The target is profilin from jawed vertebrates (Gnathostomata).

Target sequence: MSWQSYVDNLMADGSCQDAAIVGYTDAKYVWASSEGGTFSGITADEIDVIVGKDREAFFTNGLTLGKKKCSVIRDSLPLDGDWTMDIRTKSQGGEPTYNVSVGRAGKVLVLVMGKEGTHGGQLNKKAFSMAEYLRRAGY

Starting nanobody (VHH), numbered sequentially along the chain: EVQLVESGGGLVQPGRSLTLSCAASGSIDSDTVMGWYRQAPGKQRELVAAIMSDLAIYADSVKGRFTISRDNAKNSIYLQMNSLRPEDTALYYCARYKVRRFPRYYWGQGTQVTVSS

Predicted starting complex, target first:
């Protein structure tokens, strides 16, 4: 079973424009992502911001995902039983904003980016569910 | 309420194969995980294989030897166990849960697999 299969599964219902499985422990890079999407460019430094101990600076300064500037909407990534983080892309040049959710498993992050108008709660549930499946399986 | 019925366990010689089956009474949705866990005497119950949708996951100790599959028409999962070893001896449980923040697990009664010469 390839990690691309997990990305394909996340994308299957048509609600998402991008999805990724990203390592955050010893294999700190994108394991799989949608071809041509923003998440394919996620760097180790960007991963460090997401999983870092500083849970305050990104509310003021934002963060980036594959160089795309984003605002952090809600951070429950360290919270046991939730393990999710909600993010929104910033408009640059008048483009729409998109909701992003991050789910944290033991070794990987699950990221999903919605199409325009996709509700953040739907994305949060999707990221959580896949991350939890992987967590219970040792990832 | 979900009921899970395992079958297919038995006594086999090392290197041989068995197929376990588990029939479920409830419907399977896209967020439903079904899987096989095993518990050897004096050890904790451990994951062997799980499947959600078409995404299968295996414990490292069984990769390449065991294959999980699902038949949605029969509401059943199967575990093909090849190249069995004495350390695979355990009570094998079928399990089902829906992925959510506070999942409720449903368990079968278990089927014994004993690998011995």
């Amino acid at each position: 079973m390839s990690w691309q299969s997990y990305v394909d599964n996340l994308m299957a219902d048509g609600s998402c424009q991008d999805a990724a499985i990203v390592g955050y422990t010893d294999a700190k890079y994108v394991w799989a992502s949608s071809e041509g999407g923003t998440f394919s460019g996620i760097t180790a430094d960007e991963i460090d911001v997401i999983v870092g101990k500083d849970r305050e600076a990104f509310f003021t300064n934002g963060l980036t995902l594959g160089k795309k500037k984003c605002s952090v909407i809600r951070d429950s990534l360290p919270l046991d039983g939730d393990w999710t983080m909600d993010i929104r892309t910033k408009s640059q040049g008048g483009e729409p904003t998109y909701n992003v959710s991050v789910g944290r498993a033991g070794k990987v992050l699950v990221l999903v980016m919605g199409k325009e108008g996709t509700h953040g709660g739907q994305l949060n549930k999707k990221a959580f569910s896949m991350a939890e499946y992987l967590r219970r399986a040792g990832y | 309420e979900v009921q899970l019925v395992e079958s297919g366990g038995g006594l086999v010689q090392p290197g041989r194969s068995l197929t376990l089956s588990c029939a479920a009474s409830g419907s399977i949705d896209s967020d439903t995980v079904m899987g096989w866990y095993r518990q050897a005497p004096g050890k904790q119950r451990e994951l062997v294989a799980a499947i959600m949708s078409d995404l299968a996951i295996y414990a490292d100790s069984v990769k390449g030897r065991f294959t999980i599959s699902r038949d949605n028409a029969k509401n059943s999962i199967y575990l093909q166990m090849n190249s069995l070893r004495p350390e695979d001896t355990a009570l094998y449980y079928c399990a089902r849960y829906k992925v959510r923040r506070f999942p409720r697990y449903y368990w079968g009664q278990g089927t014994q697999v004993t690998v011995s010469s």

All structures and effects on binding described here come from computational predictions of the complex, not from measurements.

Trial 1 makes the substitution V99Q in the binder's CDR3, and predicted affinity is far lower. V99 rests against target S129 and E132, whereas the glutamine variant cannot be placed reliably on profilin. A longer, polar side chain may be a poor substitute for a compact nonpolar one against this helix. The starting sequence remains the working design.

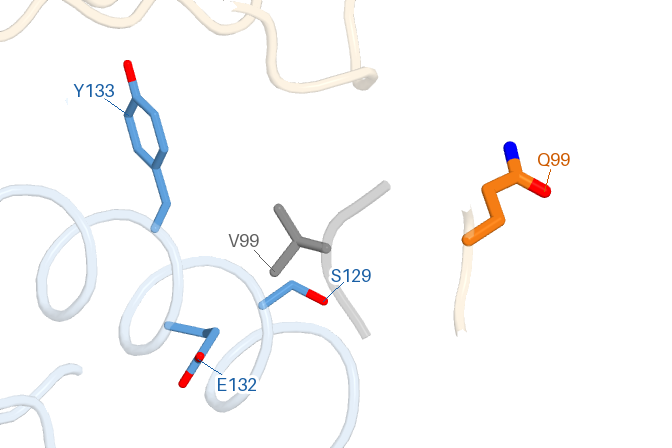
V99Q laid onto the earlier pose beside S129, E132 and Y133, with the old side chain gray, the new one orange and target residues blue. Dashes in these pictures mark polar contacts in a single prediction; a bond that most other predictions lack is treated as absent in the text.

In trial 2, S53T/R101H is predicted to diminish binding. Threonine at CDR2 position 53 only grazes target N9, as serine does. The clearer change is in CDR3, where R101 forms a salt bridge with target D82 and histidine finds no lasting partner. Being shorter and mostly uncharged, histidine is the likelier cause of the loss, although the substitutions are not tested separately. Neither is kept.

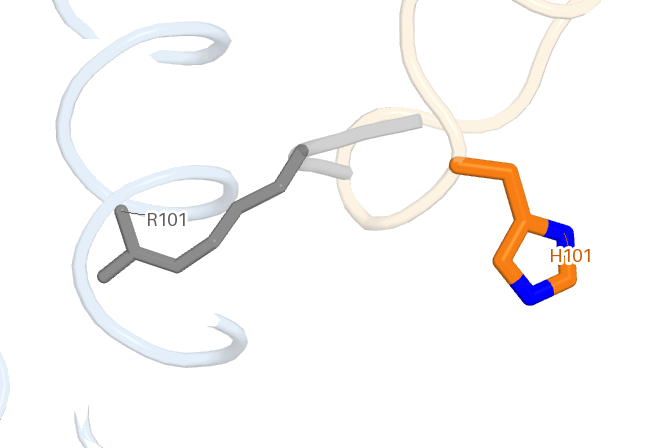
R101H, with the old binder laid onto the new pose and no target residue near enough to draw.

Trial 3, I51W in CDR2, comes out far behind in the prediction. I51 makes only marginal contact with target Y133, yet the tryptophan variant has no dependable binding mode. So light a contact does not explain the loss; the bulky ring may instead disturb the nanobody's own packing and displace its neighbors A50 and M52, both of which engage Y133.

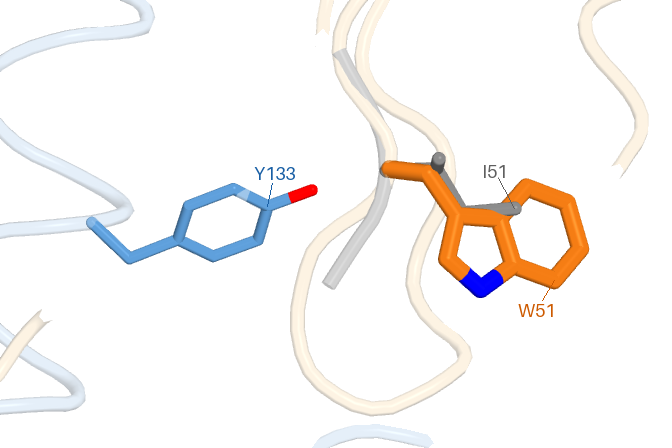
I51W laid onto the earlier pose, with target Y133.

The pair L55F/V99S in trial 4 is predicted to destabilize the complex severely. Binder L55 nestles among target S5, Y6, N9 and M130, and its backbone hydrogen-bonds to Y133, so it spans helices from both ends of the profilin chain. The variant yields no trustworthy arrangement. Phenylalanine may crowd this site, and serine offers less nonpolar surface than valine to target S129 and E132, but their effects cannot be separated.

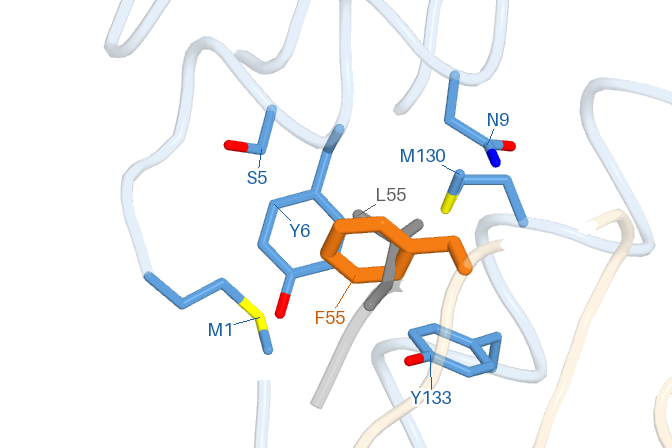
L55F among target M1, S5, Y6, N9, M130 and Y133.

With A50F/P103Y in trial 5, predicted affinity is much lower. In the working design, the backbone of CDR2 residue A50 hydrogen-bonds to target Y133, and P103 in CDR3 lies against target R136. The variant's position is too uncertain for new contacts to be read. There may be no room for a ring at position 50, or tyrosine may fit poorly beside R136.

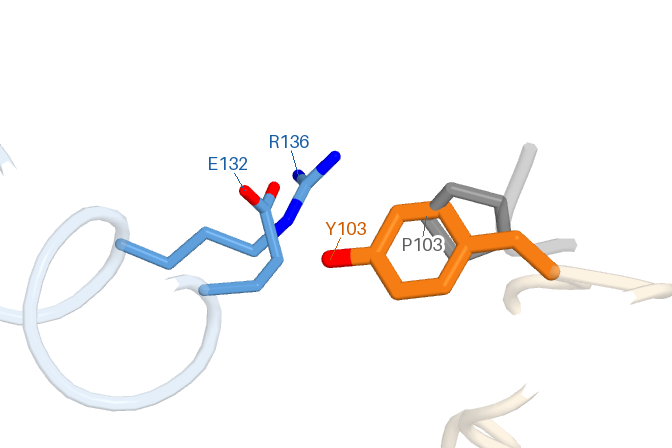
P103Y laid onto the earlier pose, near target E132 and R136.

Trial 6 introduces R100K/R101S, and the predicted effect is negative. The binder adopts a different pose: position 100 trades glancing contact with target F128 and E132 for packing against D13, while S101 lies against target Q122 and hydrogen-bonds to its backbone. The salt bridge to D82 is gone. Together with trial 2, this suggests that a positive charge at 101 helps hold CDR3 in place. The working design is still the starting sequence.

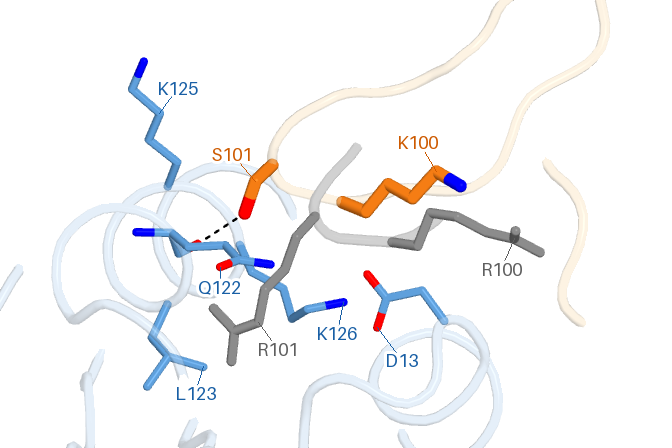
R100K/R101S with target D13, Q122, L123, K125 and K126, the old binder laid onto the new pose.

In trial 7, S53Q/R100Q is predicted to boost binding. Q53 forms a hydrogen bond with target N9, which serine merely brushes, while Q100 stays as loosely associated with target F128 and E132 as arginine was. Binder R101 also gains a hydrogen bond to the backbone of target G81. Glutamine plausibly supplies reach that serine and threonine lack at 53, though the gain can be assigned only to the pair. Both substitutions enter the working design.

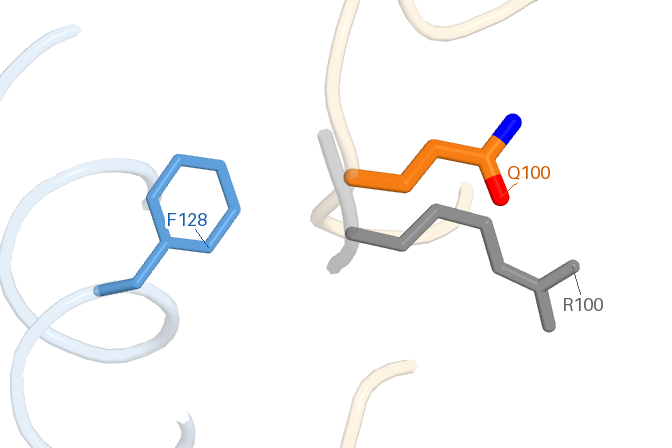
R100Q beside target F128.

Trial 8 tests F102G in CDR3, which falls far behind in the prediction and is set aside. F102 has no persistent contact with profilin, so the contacts do not explain why the variant lacks a well-defined pose. Glycine may make the loop more flexible or remove internal packing that supports it.

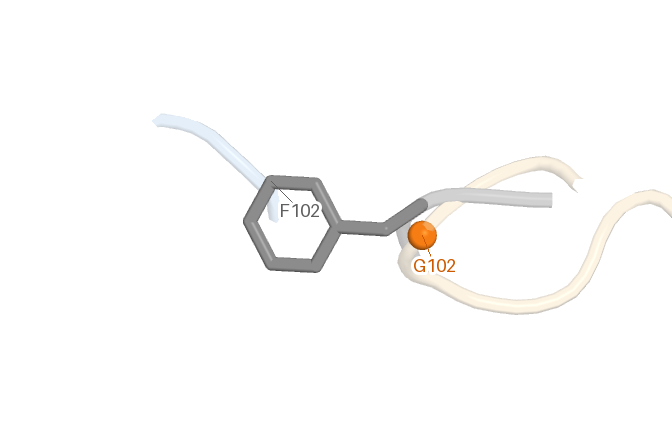
F102G laid onto the earlier pose, with no target residue close enough to show.

Trial 9 combines M52W/F102G, and predicted affinity is higher. W52 keeps methionine's packing against target M130 and Y133 and the backbone hydrogen bond to Y133, and it extends to S129. Elsewhere, binder D31 gains a salt bridge with target K125, and R101 exchanges its hydrogen bond to target G81 for one to N124. Only M52W distinguishes this variant from trial 8, so tryptophan accounts for the reversal, probably because its broad ring covers more of the helix. Whether G102 helps or is merely tolerated alongside it is unknown. Both are carried forward.

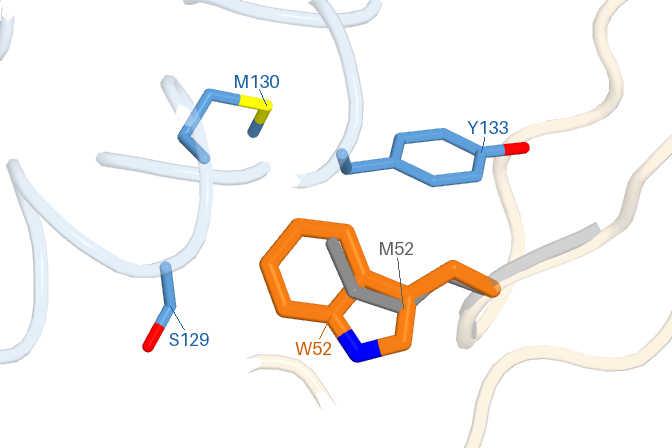
M52W against target S129, M130 and Y133.

Y97E, in trial 10, has a strongly negative predicted effect. The CDR3 tyrosine lies against target R136, and with glutamate no credible complex emerges. Although an acid could in principle pair with arginine, this site appears to favor an aromatic surface for the arginine to rest on.

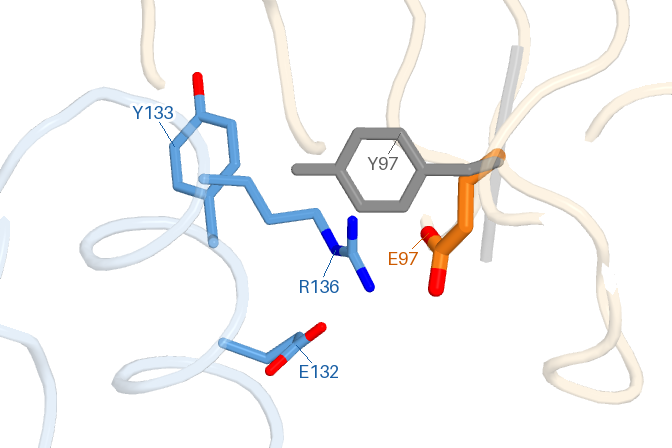
Y97E laid onto the earlier pose, with target E132, Y133 and R136.

In trial 11, I57L/V99M comes out behind the working design in the prediction. At CDR2 position 57, leucine retains isoleucine's contacts with target Y6, Y133 and A137 and adds L134. M99 likewise adds target E132 to the S129 and Y133 that valine touches here. The wider contact does not account for the loss; one possibility is that the more rigid, β-branched originals fit the helix better.

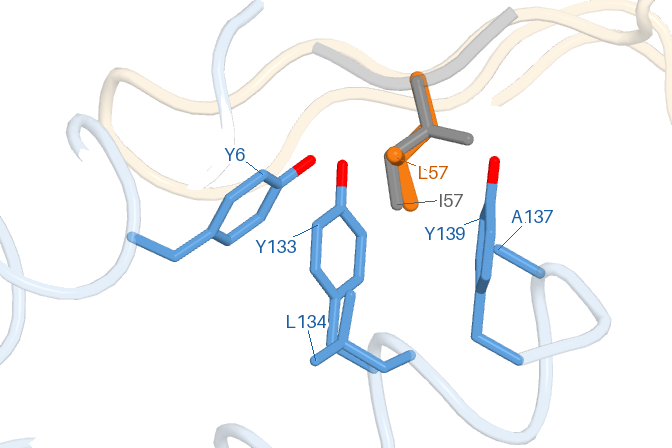
I57L with target Y6, Y133, L134, A137 and Y139.

Trial 12, W52L/R101P, is predicted to diminish binding sharply. It removes the ring that covers target S129, M130 and Y133, along with an arginine that pairs with target D82, hydrogen-bonds to N124 and leans on F128. No reliable pose remains. Leucine offers less surface, and proline is uncharged and constrains the backbone, so either or both could be responsible.

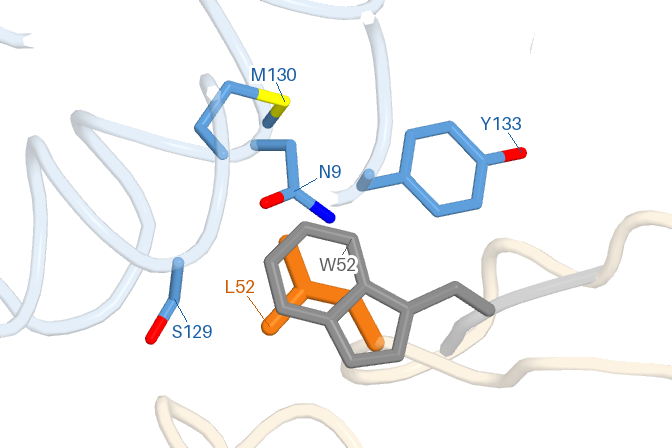
W52L near target N9, S129, M130 and Y133.

For L55I/I57L in trial 13, predicted affinity is far lower. I55 retains target Y6, N9 and the backbone hydrogen bond to Y133, but gives up S5 and M130 for packing against M1 and Y133. L57 again adds target L134. Because trial 11 shares I57L and loses less, suspicion falls on L55I, whose branch near the backbone may keep it from reaching M130. Neither trial isolates a substitution, however.

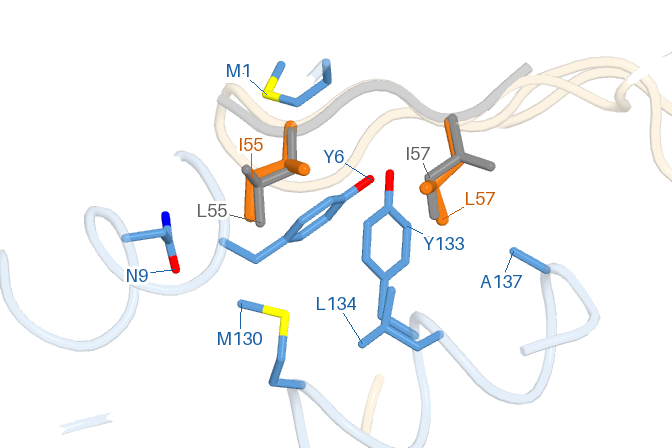
L55I/I57L among target M1, Y6, N9, M130, Y133, L134 and A137.

Trial 14 makes the single substitution P103S, which is predicted to stabilize the complex. Proline's packing against target R136 gives way to a hydrogen bond between the backbone of S103 and the same arginine. Releasing the proline ring may let the loop turn its backbone toward R136, in which case the benefit would come from geometry more than from the hydroxyl. S103 joins the working design.

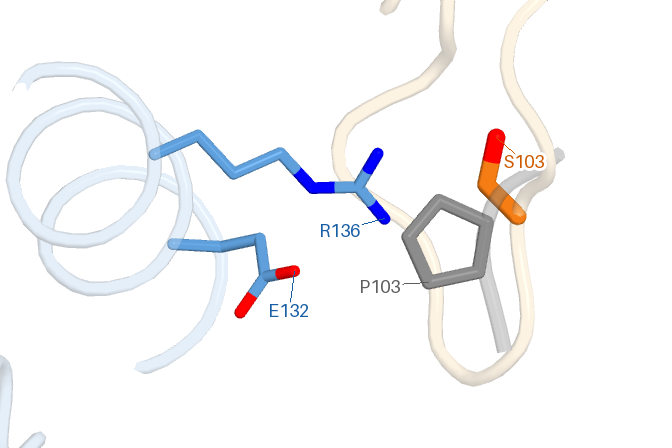
P103S beside target E132 and R136.

In trial 15, R101K leaves predicted affinity about the same. Lysine preserves the salt bridge with target D82 and the contact with F128, but not the hydrogen bond to N124. A long, positively charged side chain therefore seems to matter more than that bond, consistent with the losses in variants carrying histidine, serine or proline here. The working design keeps arginine.

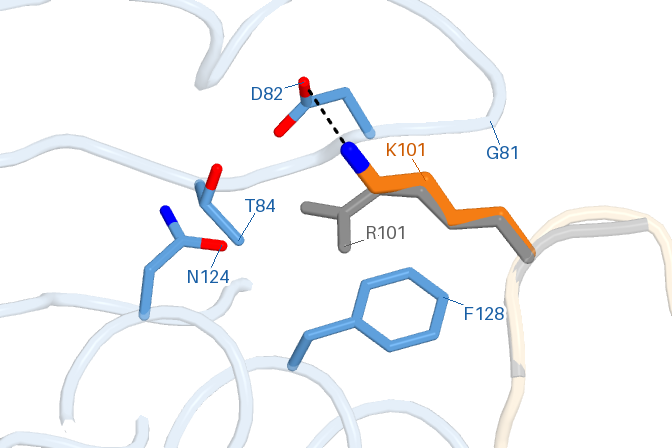
R101K with target G81, D82, T84, N124 and F128.

The predicted effect of I57A in trial 16 is roughly neutral. Isoleucine sits against target Y133 and A137, whereas alanine only skims these residues and Y6. Side-chain packing at 57 thus appears to contribute little, and any harm from leucine in earlier trials would more likely reflect an awkward shape than the absence of isoleucine. I57 is retained.

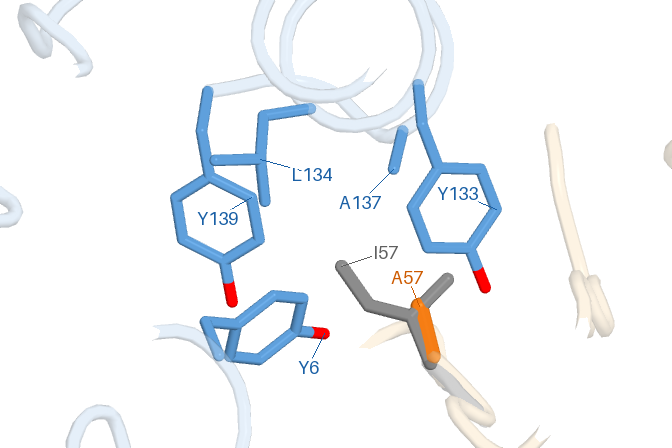
I57A near target Y6, Y133, L134, A137 and Y139.

Trial 17 introduces Y97E/Y105E and is predicted to destabilize the complex greatly. Both CDR3 tyrosines press against target R136, and the doubly acidic variant has no convincing placement. Lost aromatic packing is a likely cause, perhaps compounded by repulsion from nearby target E132. Since Y97E alone is already very damaging in trial 10, the separate cost of Y105E is unknown.

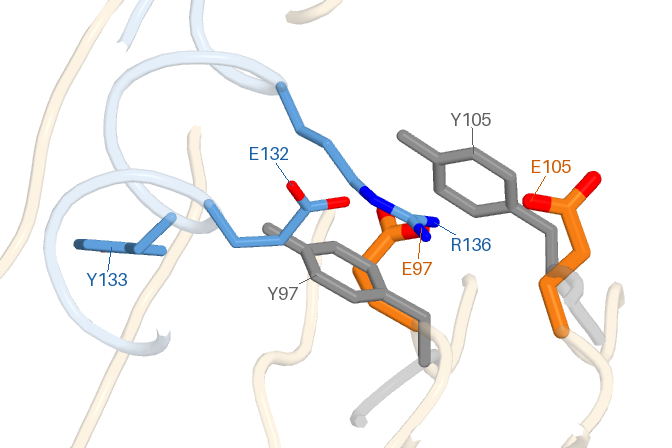
Y97E/Y105E laid onto the earlier pose, with target E132, Y133 and R136.

The best design overall is that of trial 14, which carries M52W/S53Q/R100Q/F102G/P103S. It comes out far ahead of the starting nanobody in the prediction, and its interface is modelled with confidence.

Final sequence: EVQLVESGGGLVQPGRSLTLSCAASGSIDSDTVMGWYRQAPGKQRELVAAIWQDLAIYADSVKGRFTISRDNAKNSIYLQMNSLRPEDTALYYCARYKVQRGSRYYWGQGTQVTVSS

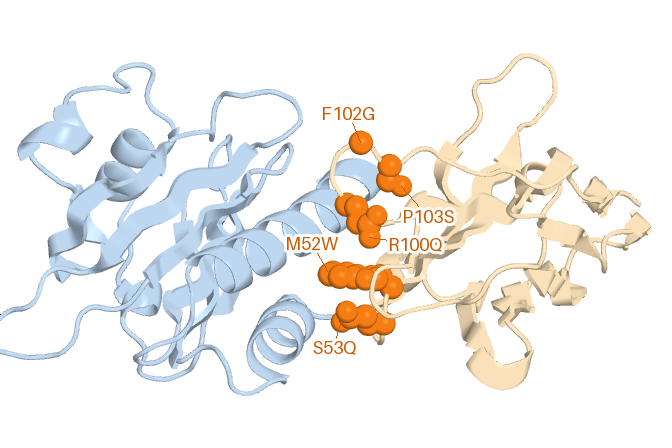
The final complex, with profilin pale blue, the nanobody pale orange and the side chains that differ from the start as orange spheres.

The predictions favor a binder that covers the profilin helix bearing S129, M130, Y133, R136 and A137 with closely fitting nonpolar and aromatic side chains. Target Y133 is central, surrounded by binder V33, A50, W52, I57 and V99 and hydrogen-bonded to the CDR2 backbone. The preferred residues are a large aromatic at 52, leucine at 55 to span target Y6 and M130, and a compact valine at 99, while position 57 tolerates alanine. Around target R136, the favored arrangement is tyrosine at 97 and 105, with serine at 103 allowing a backbone hydrogen bond.

Polar contacts border this core. Binder position 101 is best served by arginine or lysine facing target D82, and in the best design Q53 and D54 hydrogen-bond to target N9 while D31 pairs with target K125. The predictions disfavor glutamate at 97, glutamine at 99, tryptophan at 51, and glycine at 102 without W52. On the less direct evidence of paired substitutions, they also argue against removing the charge at 101, reshaping L55, or placing aromatic rings at 50 and 103.